The target is a receiver (REC) domain from Deinococcus: MLPPPPTLSGTARRPLQVLLIDDNLADLLLAREAFAALGEQVGLTSYRSGGAALQALGQANAALPDVVLLDVNMPGLNGFEVLSTLKSDARLRPIPVVMLTTSGSREDVREAYARRANAYLLKSGDFGEFCADIRGFVQFWAGSELPH

The starting binder is a nanobody: DVQLVESGGGSVQAGGSLRLSCAASGKTSGINVMGWFRQAPGKEREGVAAGLTSSGTTYYADSVKGRFTVSLDNAENTVYLQMNSLKPEDTALYYCAASVYSYRGNRPDDSFDYWGQGTQVTVSS

In silico complex, binder last:
Amino acid sequence: MLPPPPTLSGTARRPLQVLLIDDNLADLLLAREAFAALGEQVGLTSYRSGGAALQALGQANAALPDVVLLDVNMPGLNGFEVLSTLKSDARLRPIPVVMLTTSGSREDVREAYARRANAYLLKSGDFGEFCADIRGFVQFWAGSELPH
Amino acid sequence: DVQLVESGGGSVQAGGSLRLSCAASGKTSGINVMGWFRQAPGKEREGVAAGLTSSGTTYYADSVKGRFTVSLDNAENTVYLQMNSLKPEDTALYYCAASVYSYRGNRPDDSFDYWGQGTQVTVSS
């Protein structure tokens, strides 16, 4: 069991705000469960479509997340299109985007980084490992200096 | 090796209620999500409500929040959908679905592993 990260001056008075974009209902429920286990360390907002997420973020007074967790394989507006849109908007570009997806193809990994993803993570095939991955994700980003 | 059997569909007047049930049989020990999808004629199938078998954490589509309740009986491997304040827009073929694994390499992201045959719900004005 890892201790929680120490609070950094100027960065850690509030829960880490994560935006999750993933169209797969089972995966989204399992992610919500993994985040819920972290309690007050994290606030989670989730969308099942890239379009809905981008519409919400496009409002001039939208509360911005600290980090985006984004699936690649989505119908309609796929994860690469969402990533490019986020990185092309001057207001949204500074928000870190971490891909979390079942796609392990070398081409998808290269494409994500070419479009300025900040990390590319494979979804674990085991729920226990997935929960550990989410804990590590939150620990890392909560301990980071973030633009918002 | 998992079979899903729905029941409880039927016809009802707007404002009425129906309760759907879906029993899972066979090799059920790995099921971690059960839920309900619906498909109206000419429309794409949409997720309605679902729950985790471990914690009871639930999901609801915005169009049904406050009116529908999903619940799971793990002892009977059964998921229920209580549908209240039904509207004509709720008319659809309702499918039970279950997932054994949600995470592994190369798995399609939008699939549940097992599906029932569907039960018709019809809501008249």
């Amino acid at each position: 069991m890892l201790p929680p990260p120490p609070t950094l001056s100027g960065t850690a008075r509030r829960p880490l705000q994560v935006l999750l974009i993933d169209d797969n209902l089972a995966d989204l429920l399992l992610a919500r469960e993994a985040f819920a286990a972290l309690g007050e360390q994290v606030g989670l907002t989730s969308y099942r479509s890239g379009g809905a997420a981008l519409q919400a973020l496009g409002q001039a007074n939208a509360a911005l997340p600290d980090v985006v967790l984004l699936d690649v394989n989505m119908p309609g507006l796929n994860g690469f299109e969402v990533l490019s849109t986020l990185k092309s908007d001057a207001r949204l570009r500074p928000i870190p985007v971490v891909m979390l997806t079942t796609s392990g193809s070398r081409e998808d990994v290269r494409e994500a980084y070419a479009r300025r993803a900040n990390a590319y993570l494979l979804k674990s095939g085991d729920f226990g490992e997935f929960c550990a991955d989410i804990r590590g994700f939150v620990q890392f980003w909560a301990g980071s200096e973030l633009p918002h | 090796d998992v079979q899903l059997v729905e029941s409880g569909g039927g016809s009802v007047q707007a404002g009425g209620s129906l309760r759907l049930s879906c029993a899972a049989s066979g090799k059920t020990s790995g099921i971690n999500v059960m839920g309900w999808f619906r498909q109206a004629p000419g429309k794409e199938r949409e997720g309605v409500a679902a729950g985790l078998t471990s914690s009871g954490t639930t999901y609801y589509a915005d169009s049904v929040k406050g009116r529908f309740t999903v619940s799971l009986d793990n002892a009977e491997n059964t998921v229920y959908l209580q549908m209240n304040s039904l509207k004509p827009e709720d008319t659809a073929l309702y499918y039970c679905a279950a997932s054994v694994y949600s995470y592994r390499g190369n798995r399609p992201d939008d699939s549940f592993d097992y599906w029932g045959q569907g039960t018709q719900v019809t809501v008249s004005s």

The site includes the target's helical stretch from Leu25 to Ala36, helical residues Phe127 and Phe130, and loop residues Asp23, Asn24, Arg48, Thr102 and Lys123 to Asp126. All structures and outcomes here come from computation, not measurement. Numbering is sequential along each chain rather than by an antibody scheme. Every mutation is in the binder, and the baseline is the best design so far.

## Mutant 1

Problem: What happens when CDR3 changes asparagine 106 to glycine?

Solution: The mutant ranks about level, and the baseline stays. Either residue only grazes the target's Thr102, so the amide probably contributes little.

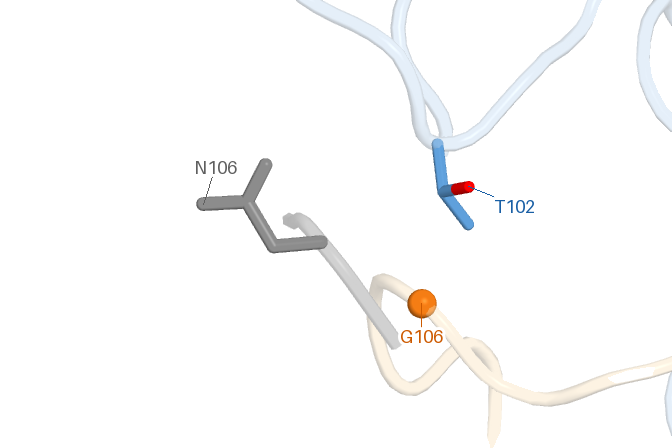
Asparagine 106 (gray) to glycine (orange), with the target's Thr102 (blue). Each close-up shows one of several predicted models, with close polar atoms joined by dashes; the text counts only contacts that most of the models share.

## Mutant 2

Problem: How does asparagine 32 to methionine, in CDR1, fare?

Solution: It ranks higher and becomes the baseline. Asparagine hardly reaches the target's Leu30, whereas methionine rests against both Leu30 and Phe127. A longer, nonpolar side chain seems to suit this hydrophobic patch.

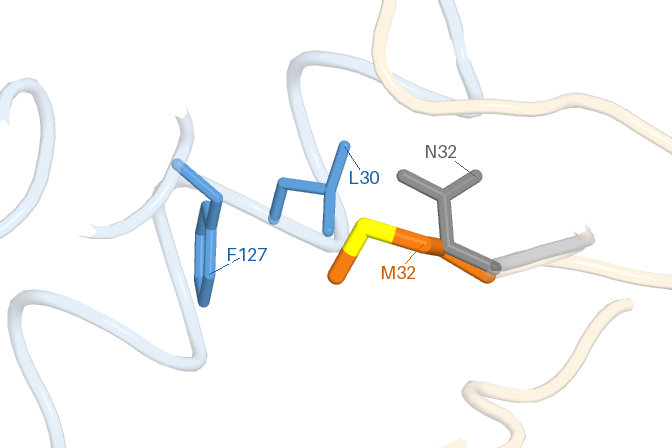
Asparagine 32 to methionine, with the target's Leu30 and Phe127.

## Mutant 3

Problem: What follows from tyrosine 103 to serine plus serine 111 to glycine, both in CDR3?

Solution: The pair outperforms the baseline in silico and is kept. Position 103 trades packing against the target's Thr102 for light contact with Thr102 and Lys123 to Gly125. Position 111 loses a hydrogen bond to the target's Asn24 and only brushes Asn24 and Ala26.

Meanwhile, the binder's Asp110 gains backbone-to-backbone hydrogen bonds with the target's Leu25 and Ala26, and a salt bridge with Arg48. Glycine may let the loop settle differently, but neither mutation can be credited alone.

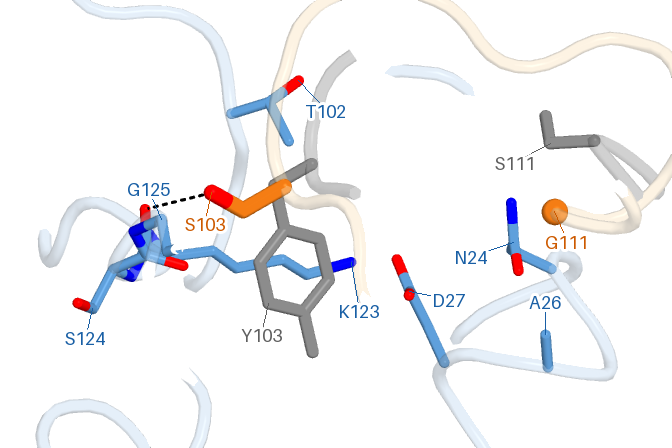
Tyrosine 103 to serine and serine 111 to glycine, with target residues including Asn24, Ala26 and Thr102.

## Mutant 4

Problem: Where do serine 103 to glutamine and glycine 105 to tyrosine, in CDR3, leave the design?

Solution: Its rank is essentially unchanged, so neither is kept. Glutamine lies more snugly along the target's Lys123 to Gly125 and hydrogen-bonds to the Lys123 backbone, but position 105 loses its backbone hydrogen bond to Thr102. Gain and loss may cancel.

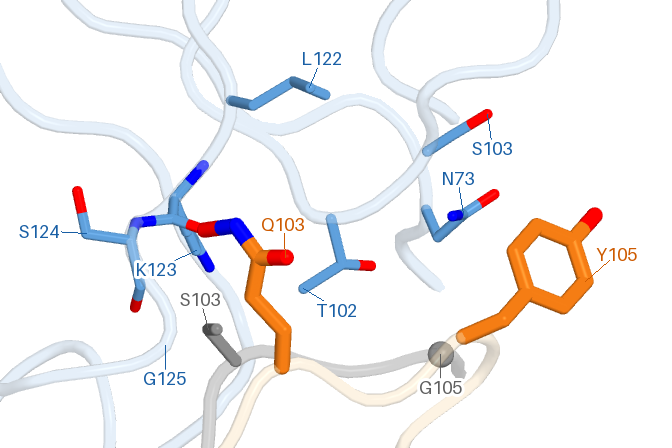
Serine 103 to glutamine and glycine 105 to tyrosine, with target residues including Thr102 and Lys123.

## Mutant 5

Problem: What comes of pairing methionine 32 to asparagine with serine 103 to tyrosine?

Solution: This double reversion ranks lower and is dropped. Asn32 gives up packing against the target's Leu30 and Phe127, and Tyr103 finds no stable contact. The binder's Val33 and Asp110 also lose packing against Leu30 and Leu25, respectively. Poorer hydrophobic coverage is a plausible cause.

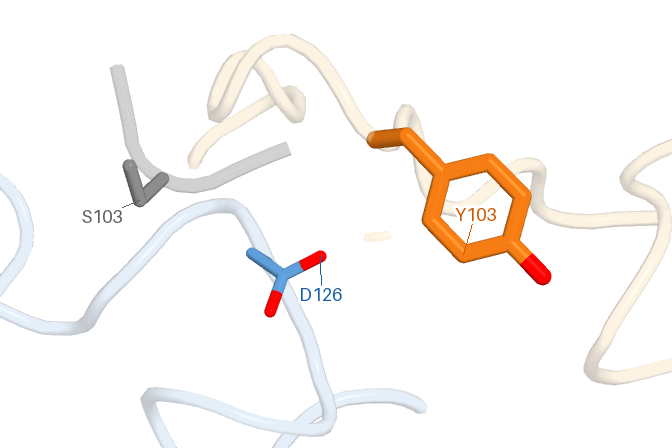
Serine 103 to tyrosine, with the old binder laid onto the new pose and the target's Asp126.

## Mutant 6

Problem: How does tyrosine 101 to histidine, in CDR3, compare?

Solution: Histidine underperforms in silico, so tyrosine stays. Tyrosine lies against the target's Leu30, Ser124 to Phe127, and Phe130, and hydrogen-bonds to the Ser124 backbone. Histidine retains only Gly125, suggesting that its smaller, more polar ring cannot fill the space.

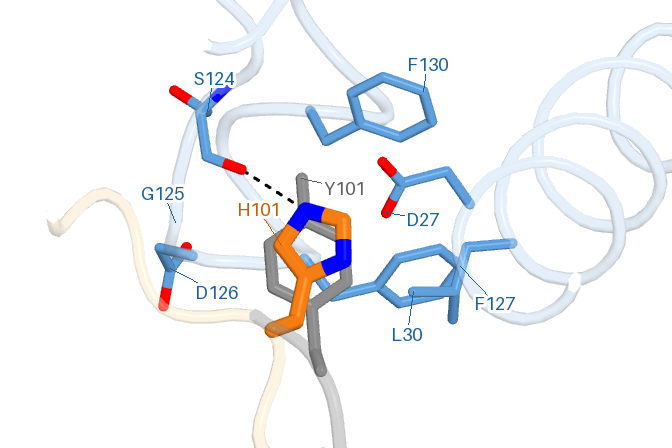
Tyrosine 101 to histidine, with target residues including Leu30, Gly125, Phe127 and Phe130.

## Mutant 7

Problem: What does leucine 52 to valine do in CDR2?

Solution: Valine ranks higher and joins the baseline. Both side chains sit against the target's Leu29, Leu30 and Glu33, so the contacts do not explain the gain.

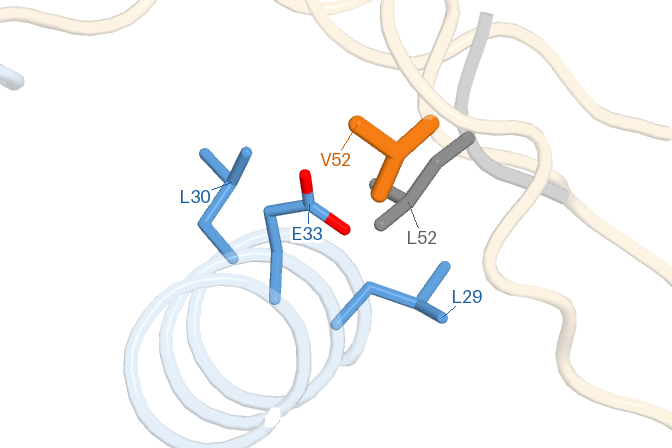
Leucine 52 to valine, with the target's Leu29, Leu30 and Glu33.

## Mutant 8

Problem: What about threonine 57 to isoleucine, also in CDR2?

Solution: The mutant outperforms the baseline in silico and replaces it. Threonine's hydrogen bond to the target's Glu33 gives way to packing against Arg32 and Glu33. The binder's Ser54 picks up a hydrogen bond to Glu33, while its Val52 loses packing against Leu30. Isoleucine probably covers the nonpolar stems of the charged side chains, leaving the carboxylate to the serines.

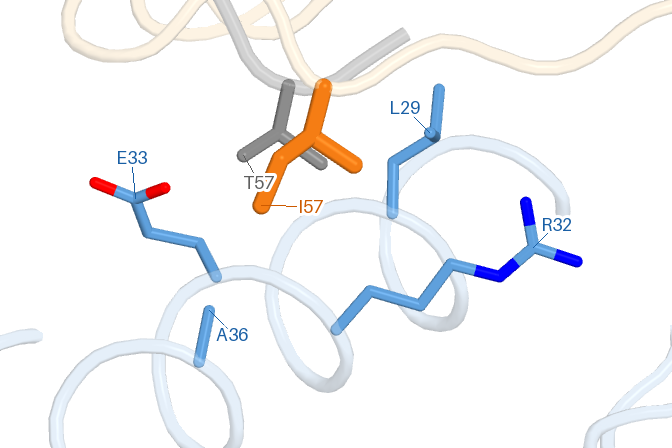
Threonine 57 to isoleucine, with the target's Leu29, Arg32, Glu33 and Ala36.

## Mutant 9

Problem: How do tyrosine 101 to serine and aspartate 110 to histidine fare together in CDR3?

Solution: They rank far lower, and both are discarded. Serine reduces tyrosine's broad contact to a glancing touch on the target's Phe127. His110 keeps the backbone bonds to Leu25 and Ala26, but loses packing against Leu25 and replaces the Arg48 salt bridge with a hydrogen bond. Backbone bonds from the binder's Gly105 to Thr102 and Arg107 to Asn24 also vanish. Both mutations may contribute.

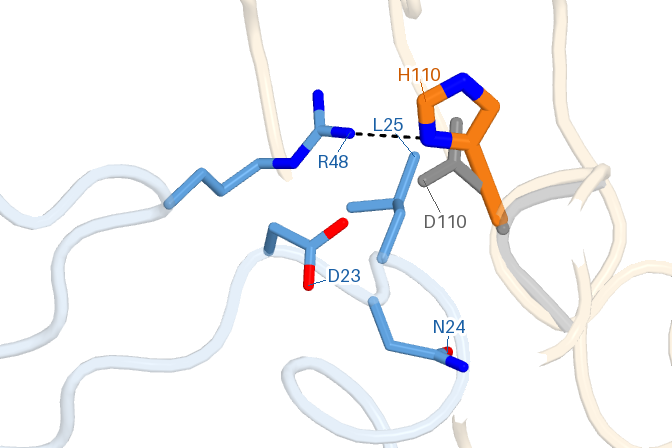
Aspartate 110 to histidine, with the target's Asp23, Asn24, Leu25 and Arg48.

## Mutant 10

Problem: What is the effect of serine 55 to proline, in CDR2?

Solution: Proline underperforms in silico and is not kept. Lacking a hydroxyl, it loses serine's hydrogen bond to the target's Glu33, and its ring may also strain the loop. The binder's Gly105 loses its bond to Thr102 too.

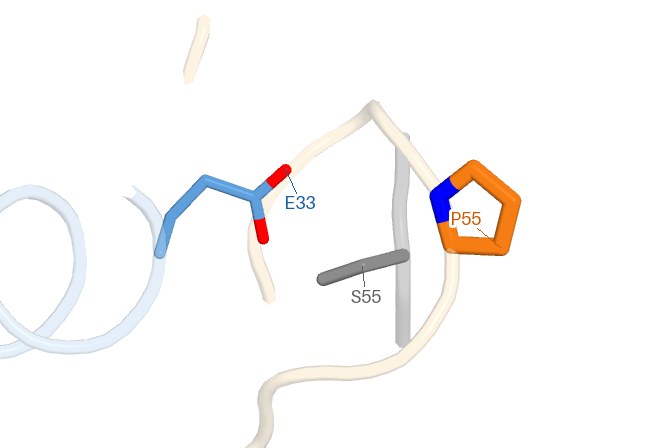
Serine 55 to proline, with the target's Glu33.

## Mutant 11

Problem: What if CDR3 takes serine 103 to asparagine and phenylalanine 112 to histidine?

Solution: The result ranks lower, leaving the baseline in place. Position 103 shifts its hydrogen bond from the target's Gly125 backbone to that of Lys123 and adds packing there. His112 keeps phenylalanine's contact with Ala26 but loses Leu25.

Within the binder, Val33 and Phe37 gain target contacts, while Arg107 and Asp110 each lose a backbone bond. A more polar ring may suit Leu25 poorly, though its effect is not isolated.

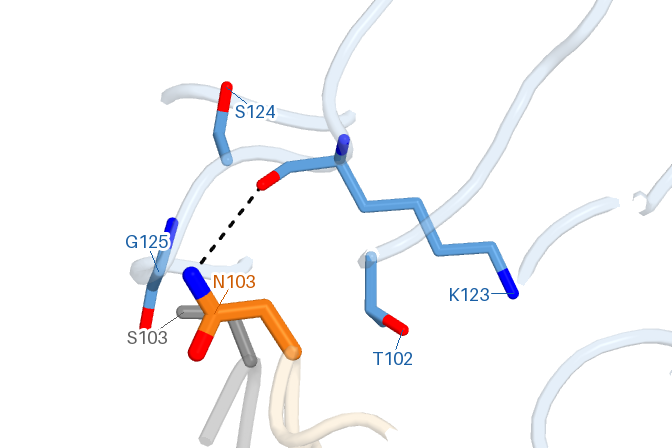
Serine 103 to asparagine, with the target's Thr102 and Lys123 to Gly125.

## Mutant 12

Problem: Where does serine 54 to arginine, in CDR2, rank?

Solution: It roughly ties with the baseline, which stays. A salt bridge replaces the hydrogen bond to the target's Glu33. The cost of desolvating and ordering arginine may offset the added attraction.

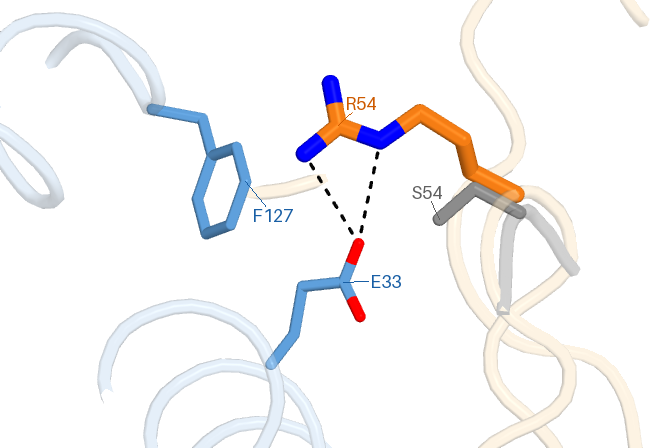
Serine 54 to arginine, with the target's Glu33 and Phe127.

## Mutant 13

Problem: How does the design respond to tyrosine 101 to methionine?

Solution: It underperforms in silico by a wide margin, so tyrosine remains. Methionine preserves most of the packing but loses the target's Ser124, hydrogen bond included. The binder's Gly105 and Arg107 also lose their backbone bonds to the target. Tyrosine's ring and hydroxyl may help position the rest of CDR3.

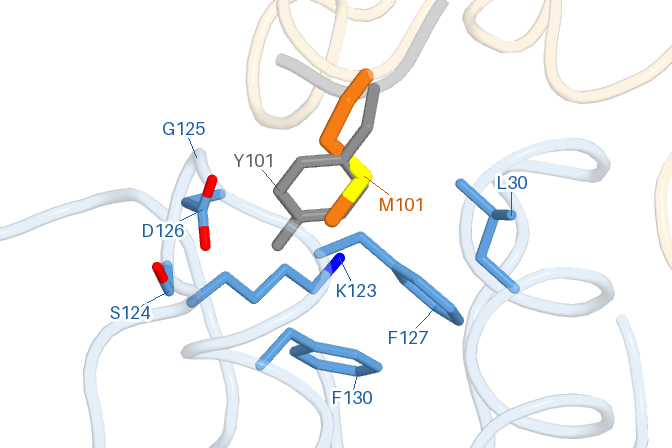
Tyrosine 101 to methionine, with target residues including Leu30, Ser124, Phe127 and Phe130.

## Mutant 14

Problem: What does phenylalanine 112 to tyrosine do in CDR3?

Solution: The mutant ranks far lower and is set aside. Both rings contact the target's Leu25 and Ala26, and the binder's Phe37 and Ala50 now meet Leu25 too. However, its Asp110 loses both packing and a backbone bond with Leu25. Accommodating the hydroxyl may displace this part of the loop.

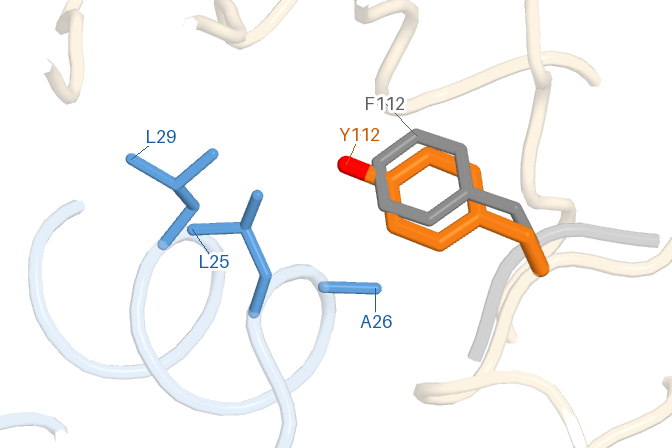
Phenylalanine 112 to tyrosine, with the target's Leu25, Ala26 and Leu29.

## Mutant 15

Problem: How does aspartate 110 to valine, in CDR3, compare?

Solution: Valine ranks lower, so aspartate stays. The mutation removes a like charge near the target's Asp23, but forfeits the Arg48 salt bridge, packing against Leu25, and backbone bonds to Leu25 and Ala26. The binder's Arg107 also loses its bond to Asn24. These losses apparently outweigh any relief from repulsion.

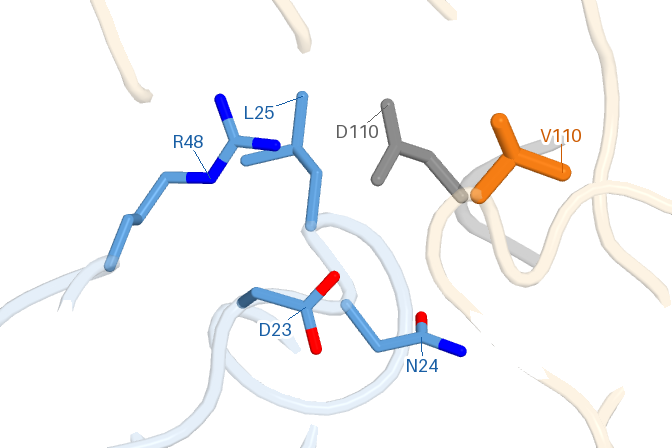
Aspartate 110 to valine, with the target's Asp23, Asn24, Leu25 and Arg48.

## The resulting design

Mutant 8 is the best overall and ranks far higher than the start: DVQLVESGGGSVQAGGSLRLSCAASGKTSGIMVMGWFRQAPGKEREGVAAGVTSSGITYYADSVKGRFTVSLDNAENTVYLQMNSLKPEDTALYYCAASVYSSRGNRPDDGFDYWGQGTQVTVSS

It carries Met32, Val52, Ile57, Ser103 and Gly111, and its interface is predicted with confidence.

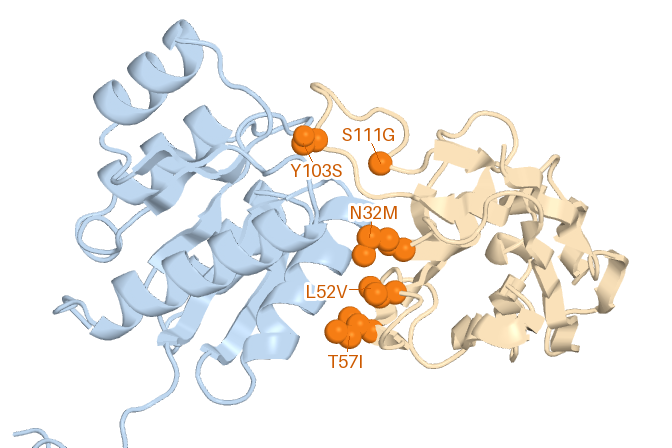
The final complex, with the target pale blue, the binder pale orange and side chains that differ from the start as orange spheres.

Against this target, the predictions favor a CDR3 with tyrosine at 101 to reach Phe127, Phe130 and the Ser124 backbone, aspartate at 110 to pair with Arg48, and phenylalanine at 112 against Leu25 and Ala26. Small residues at binder positions 103 and 111 are favored as a pair. In the other loops, they favor nonpolar Met32, Val52 and Ile57 along the target's helix, with hydrogen-bond donors at 54 and 55 for its Glu33.

The predictions argue against proline at binder position 55, replacing Tyr101 or Asp110, and adding even a hydroxyl to Phe112. Lower-ranking mutants often lose CDR3 backbone hydrogen bonds to the target, so those bonds are worth preserving when adding side-chain contacts.